Student: The target is a leucine-responsive regulatory protein from Alphaproteobacteria: MKNVDKIDRLILRALEDNADCANKLLAERVGLSPSACLRRVARLKEIGAIKKIVAVVDPDCYERKLSVVVSVKFERHGLQARQNFFDQLKRERAVVQCYMVTGEVGSIIILHVADMDEYTELTDRLFNEDPNISAFTTFMVMSKLL

The starting design is a 66-residue minibinder: SRYKKRTKEIEYKGEKIILHFIEYKDGTARAYVKNEKGEPIVAVGNKKAESDDDYVKDTKEALDLI

Structure prediction before any mutation:
């Protein structure tokens, strides 16, 4: 369990709402001096309470309009057997999220690609060429509700 | 290109649908189905497939979930 107090949680909630605000404004909101706020944010990053800060970008800016959910079945289920696959995923900008899941399906992956041609190329590199992947099923995203 | 495209007409819940195949030189493939706007809705791959029937089965199972 991460060691965070009530003020830390106020900071975390504020940053979840808008991480692009000036530190001075964040400090005012949570009742701290700017220097104390800055030190708390730095500590929250160091302990891993803040894993990273990222932009949410409209995929149309990259012409990646096709969002898909992929379930992947593995031959071997051990962590070592899957490590090459996960290392490959980290190198692909089209891979948005990857989850290890329970059941017969080993992983769920969210992709943003431009079209079926990019999907085909990407899944060839990631799934067809990986000997530990036996099957995959893809569902196209109709809409993102939240 | 390192893959070929072909189609196969299949029957699903009493309707005829078109299954699109993308086949690689190594014999692996994937299959997908499009909606009326021509947009893909489901795609499947199966390295243990022995024939088109395995892809048809996997596609129907995926369609049953949506």
């Amino acid at each position: 369990m991460k060691n965070v107090d009530k003020i830390d949680r106020l900071i975390l909630r504020a940053l979840e709402d808008n991480a692009d605000c000036a530190n001075k404004l964040l400090a005012e909101r949570v009742g701290l001096s700017p220097s104390a706020c800055l030190r708390r944010v730095a500590r929250l990053k160091e302990i891993g309470a803040i894993k990273k800060i990222v932009a949410v970008v409209d995929p149309d800016c990259y012409e990646r309009k096709l969002s898909v959910v992929v379930s992947v079945k593995f031959e071997r289920h051990g962590l070592q057997a899957r490590q090459n696959f996960f290392d490959q995923l980290k190198r692909e900008r089209a891979v948005v999220q990857c989850y290890m899941v329970t059941g017969e399906v080993g992983s769920i992956i969210i992709l943003h690609v431009a079209d079926m041609d990019e999907y085909t190329e990407l899944t060839d590199r990631l799934f067809n060429e990986d000997p530990n992947i036996s099957a995959f099923t893809t569902f196209m995203v109709m809409s993102k509700l939240l | 290109s390192r893959y070929k495209k072909r189609t196969k007409e299949i029957e699903y819940k009493g309707e005829k649908i078109i299954l699109h195949f993308i086949e690689y030189k190594d014999g692996t493939a994937r299959a997908y189905v499009k909606n009326e706007k021509g947009e893909p809705i489901v795609a499947v791959g199966n390295k243990k497939a022995e024939s088109d029937d395995d892809y048809v089965k996997d596609t129907k199972e995926a369609l049953d979930l949506i």

How does it sit?

Tutor: Every structure and effect on binding here is a model's prediction, with no assay behind it. The binder's fourth strand pairs with a target strand, backbone to backbone, at F136, T138 and M140. The binder's other strands face the target helix around M116 to N128, while its own helix covers target F139.

Student: Binder I22, on the second strand, rests against target T120. If the design acquires I22→T, which way would binding move?

Tutor: Probably nowhere; the prediction stays flat. Threonine only grazes T120, and binder R2 loses its salt bridge to target E121, so neither contact seems essential. We keep isoleucine.

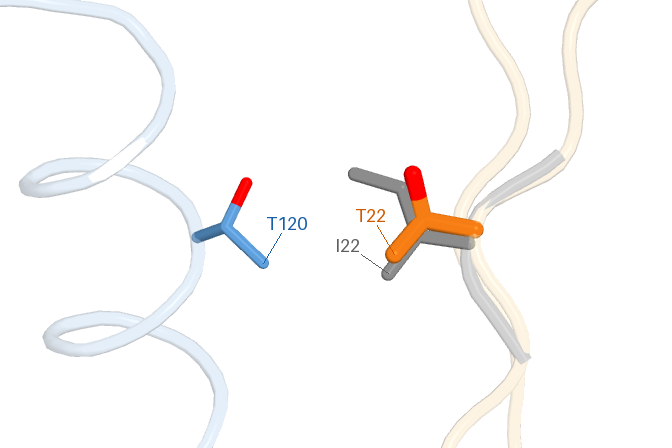
I22→T beside target T120, with the old side chain gray, the new one orange and target residues blue. These views use one predicted model apiece and draw its polar contacts as dashes; some don't hold up in repeat predictions, and the text doesn't count them.

Student: Nearby, binder Y24 hydrogen-bonds to the backbone of target T120 and lies against D124. Does Y24→F make a better binder?

Tutor: Yes, a far better one by prediction. Phenylalanine gives up the hydrogen bond and packs against both residues. Burying a hydroxyl means stripping away its water, and that bond may not have repaid the cost. This becomes the best design so far.

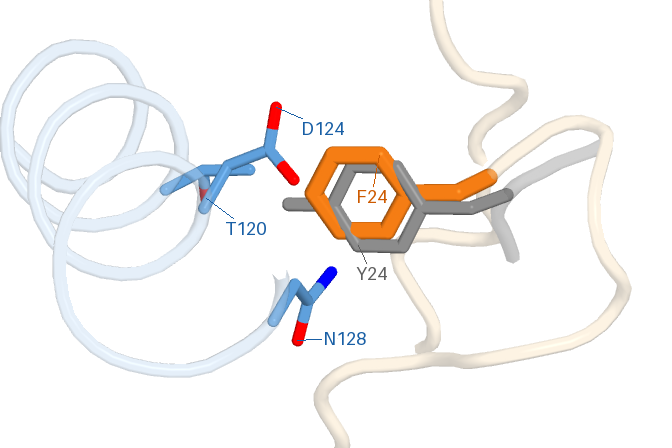
Y24→F with target T120, D124 and N128.

Student: On the first strand, binder Y3 hydrogen-bonds to target D117 and leans on T120. Does Y3→G reduce binding?

Tutor: Yes, predicted binding falls. Glycine makes no lasting contact with the target, and its flexibility may also loosen the strand. Tyrosine stays.

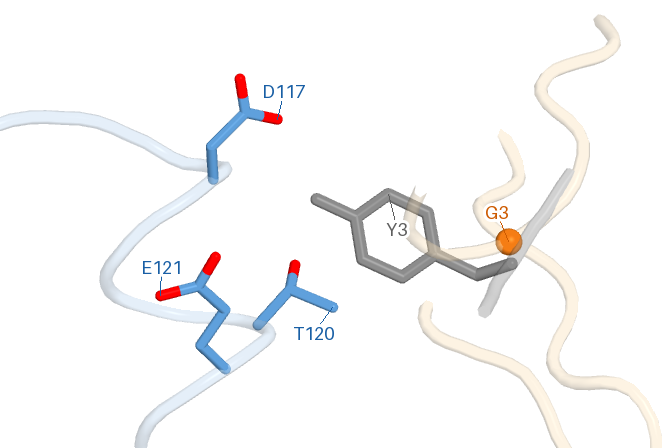
Y3→G with target D117, T120 and E121.

Student: Binder G45, in the pairing strand, shares a backbone hydrogen bond with target F136. Is G45→L a gain, a loss or neutral?

Tutor: A large predicted loss. Leucine keeps the bond and touches F136, but binder Y3 and K5 lose their links to target D117, and I22 leaves target T120. The added bulk probably levers the binder away from the helix, so we keep glycine.

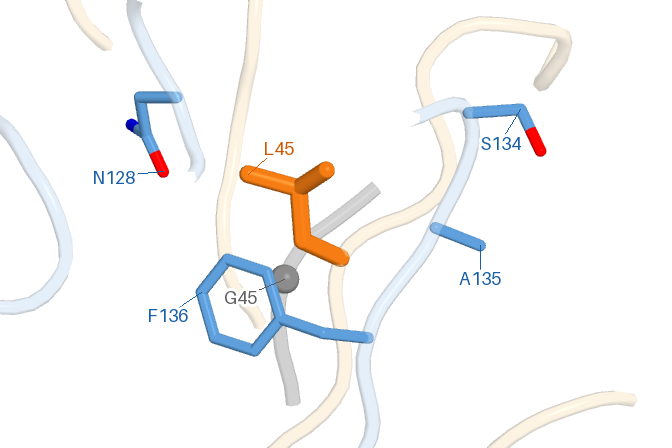
G45→L with target N128, S134, A135 and F136.

Student: Binder A62, in the helix, touches target F139. Might A62→G together with G45→Y, at that glycine opposite target F136, bind more poorly?

Tutor: Yes, far poorer binding is expected, and no reliable bound arrangement emerges. Tyrosine may crowd the site, as leucine seemed to, and glycine may weaken the helix, but their effects can't be separated. Neither is kept.

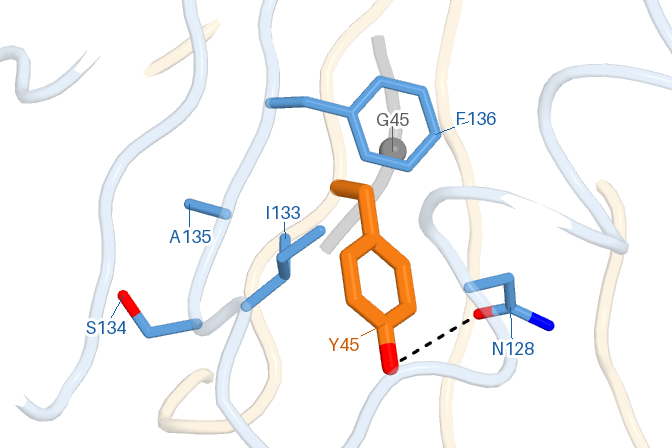
G45→Y with target N128, I133, S134, A135 and F136.

Student: Binder R30, on the third strand, now hydrogen-bonds to target T123 and N128 and packs against T123 and F136. Binder K48, in a loop, forms a salt bridge with target E75. How does R30→I with K48→H stack up against the best design so far?

Tutor: Ahead of it, the model says. Isoleucine nestles against target Y119, T120 and F136, while histidine hydrogen-bonds to E75. Binder E39 also meets target M140, and binder T28 loses a hydrogen bond to target N128. A hydrophobic side chain plausibly suits that aromatic patch better than a charged one, though neither mutation can take the credit alone. Both carry forward.

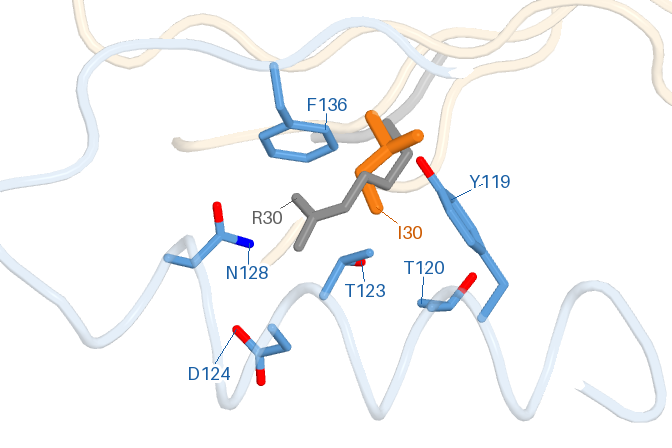
R30→I with target Y119, T120, T123, D124, N128 and F136.

Student: Binder N46 ends the pairing strand against target A135. With N46→L, which way would binding go?

Tutor: Downward, most likely. Leucine only skims target S134 and A135, and binder K47 shifts its packing from target I133 to S134. Perhaps this spot offers too little burial for a greasy side chain. Asparagine remains.

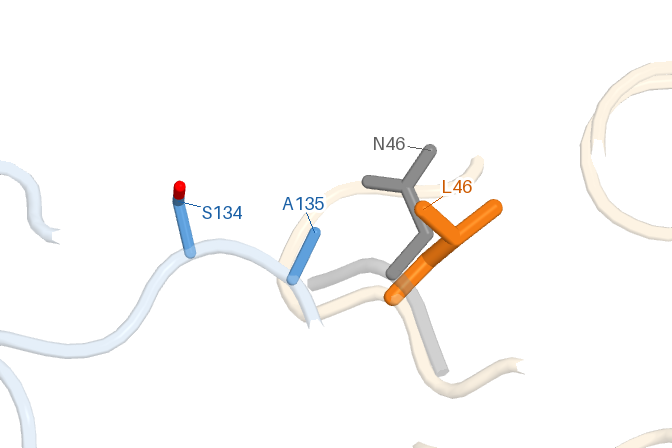
N46→L with target S134 and A135.

Student: At that strand's other end, binder I41 hydrogen-bonds to target M140, backbone to backbone. Does I41→V improve the binder?

Tutor: No, it's predicted to be no different. Valine also favors strands and keeps the bond, which presumably matters more than the side chain's length. We stay with I41.

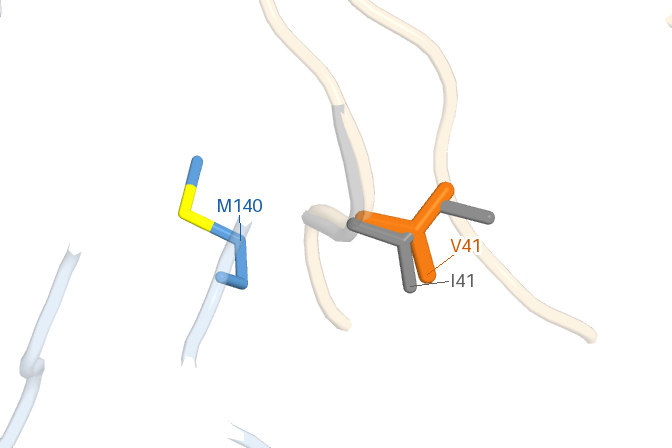
I41→V with target M140.

Student: Back to binder F24, lying on target T120 and D124. Does F24→M weaken binding?

Tutor: No, predicted binding holds. Methionine covers the same residues, which suggests that nonpolar bulk matters here more than an aromatic ring. With no clear gain, F24 stays.

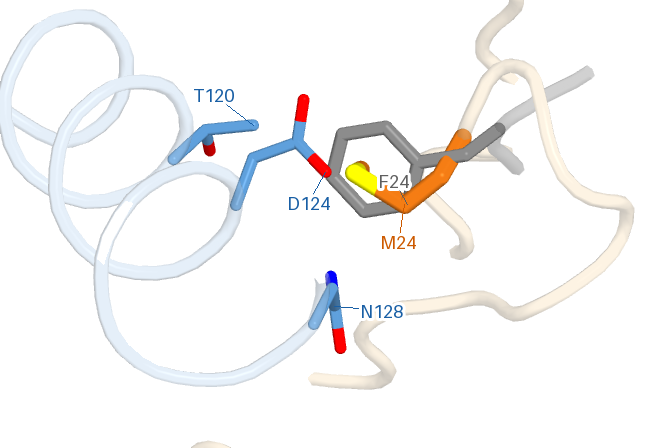
F24→M with target T120, D124 and N128.

Student: Binder Y32, on the third strand, sits against target M116. Would you label Y32→R a gain, a loss or neutral?

Tutor: A loss, and a large one in the model. Arginine hardly reaches M116. Binder K5 also loses its salt bridge to target D117, and I30 slips off target Y119. A flexible, charged side chain is probably a poor substitute for a ring against methionine, so Y32 is retained.

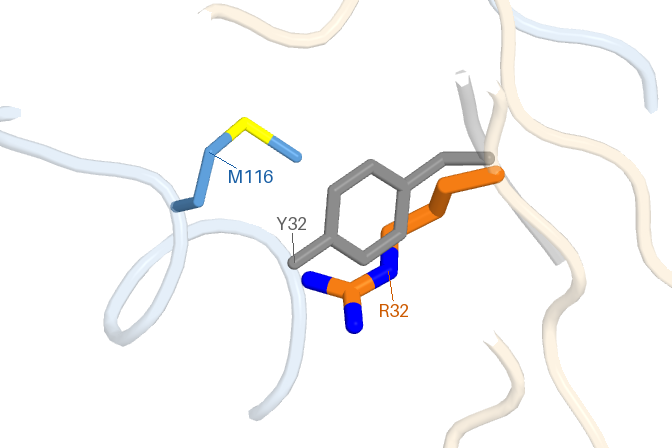
Y32→R with target M116.

Student: Binder E39, in a loop, touches target M140. Might E39→R bind more poorly?

Tutor: No; binding should be similar. Arginine only brushes M140. Since reversing the charge changes so little, this position looks peripheral. We keep glutamate.

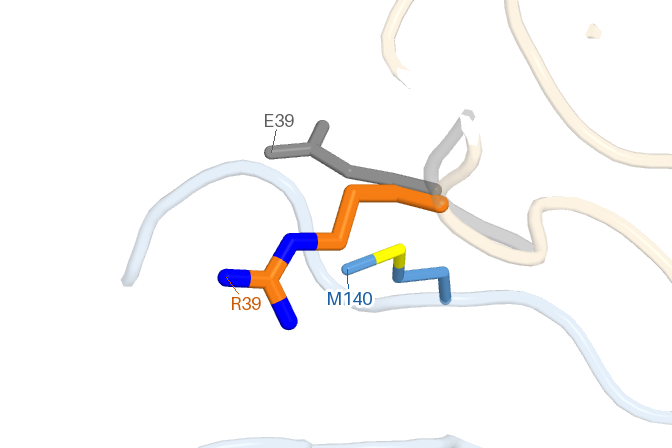
E39→R with target M140.

Student: Binder I66, at the chain's end, packs against target F139. How does I66→L compare with the best design so far?

Tutor: Roughly level in predicted binding. Leucine, similar in size and just as nonpolar, still meets F139, so the exact branching seems unimportant. Isoleucine stays.

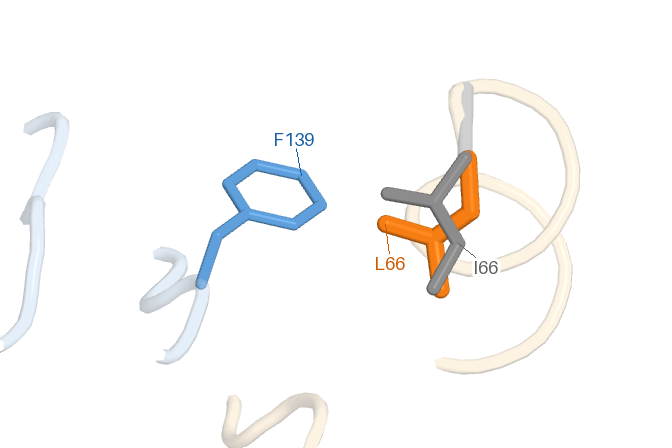
I66→L with target F139.

Student: Binder A43 pairs with the backbone of target T138 and touches Y119. If it becomes leucine, A43→L, where would binding move?

Tutor: Probably nowhere. Leucine keeps those contacts and adds packing on target M116 and T138. However, binder K5, I30 and E39 lose contacts with target D117, Y119 and M140, respectively. The gains and losses may cancel, and alanine remains.

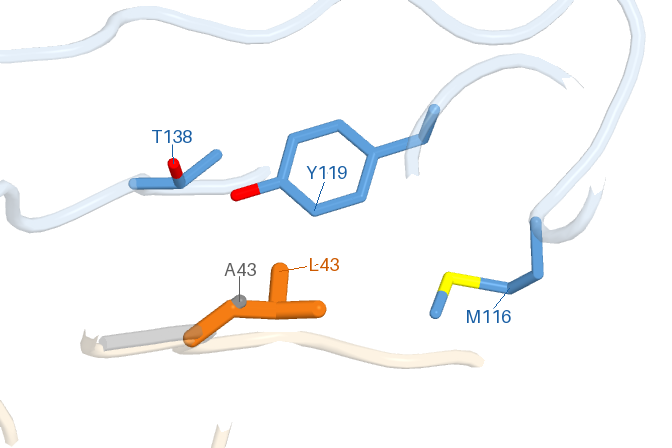
A43→L with target M116, Y119 and T138.

Student: Returning to binder I22, against target T120, does I22→V make a better binder?

Tutor: No, the prediction is about the same. Valine still reaches T120. Taken with the threonine variant, this suggests a position tolerant of smaller branched side chains. We keep I22.

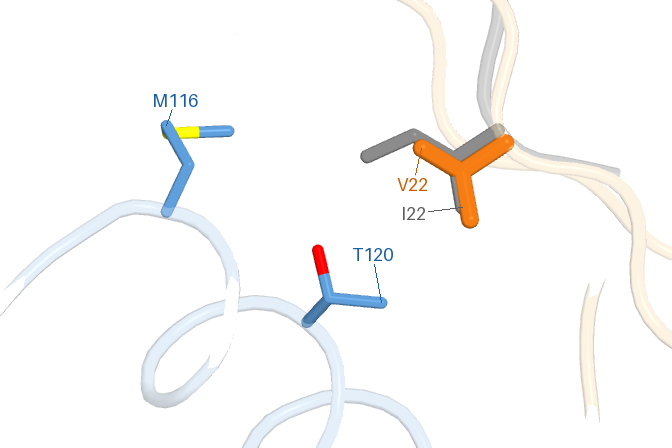
I22→V with target M116 and T120.

Student: Binder V44, in the pairing strand, rests on target T137, and I66 on target F139. Does V44→E with I66→W reduce binding?

Tutor: Yes, predicted binding drops sharply, and the model finds no convincing placement for the binder. Glutamate might bury a charge or weaken the strand, and tryptophan might be too large, but either or both could be responsible. Both are dropped.

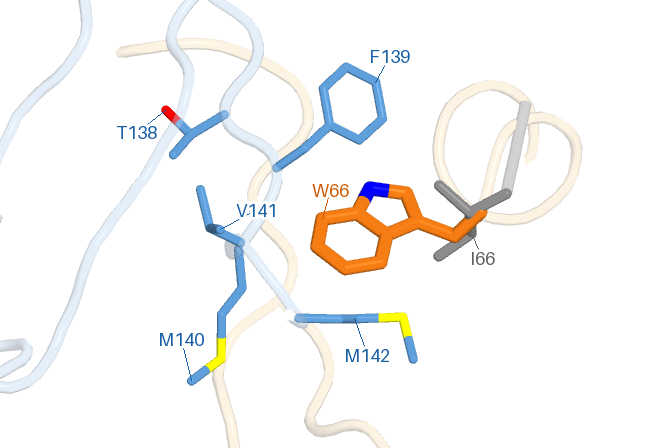
I66→W, with the variant laid onto the earlier design's pose, beside target T138, F139, M140, V141 and M142.

Student: Binder T28, on the third strand, now only grazes target N128. Is T28→F a gain, a loss or neutral?

Tutor: A predicted gain. The ring packs against target T123, N128 and F136. Binder D26 also gains a hydrogen bond to target N128, and I30 reaches target T123. Phenylalanine probably fills space that threonine left open, extending the nonpolar patch beside I30. It is kept.

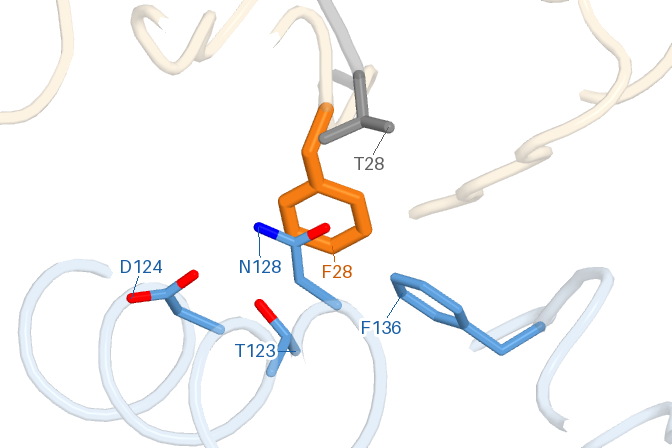
T28→F with target T123, D124, N128 and F136.

Student: Which design comes out best overall?

Tutor: The one carrying Y24→F, T28→F, R30→I and K48→H, which has a confidently modelled interface and is predicted to bind far better than the start: SRYKKRTKEIEYKGEKIILHFIEFKDGFAIAYVKNEKGEPIVAVGNKHAESDDDYVKDTKEALDLI

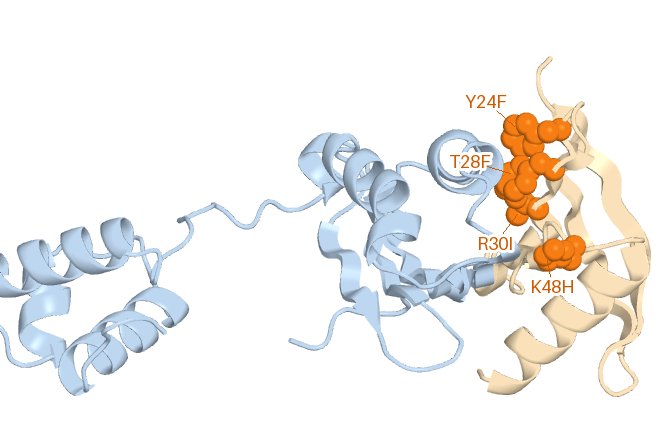
The final complex, with the target pale blue, the binder pale orange and side chains that differ from the start as orange spheres.

Student: So what does this target want from a binder?

Tutor: The predictions favor a strand paired with the target's backbone through binder positions 41, 43 and 45, with glycine at 45. Beside it, they favor nonpolar cover for the target's helix and F136: phenylalanine or methionine at binder position 24, phenylalanine at 28, tyrosine at 32 and, judging from a paired change, isoleucine at 30. Binder V42, A62, L65 and an aliphatic residue at 66 cover target F139.

Polar contacts complete the modelled interface: binder Y3 and K5 with target D117, H48 with target E75, and K47 with the target backbone from F127 to S134. Positions 22, 39, 41 and 43 tolerate the swaps tried. The predictions argue against bulk at 45, arginine at 32, glycine at 3, leucine at 46, and glutamate at 44 combined with tryptophan at 66. Added packing seems to pay where it fills open space without displacing the rest of the interface.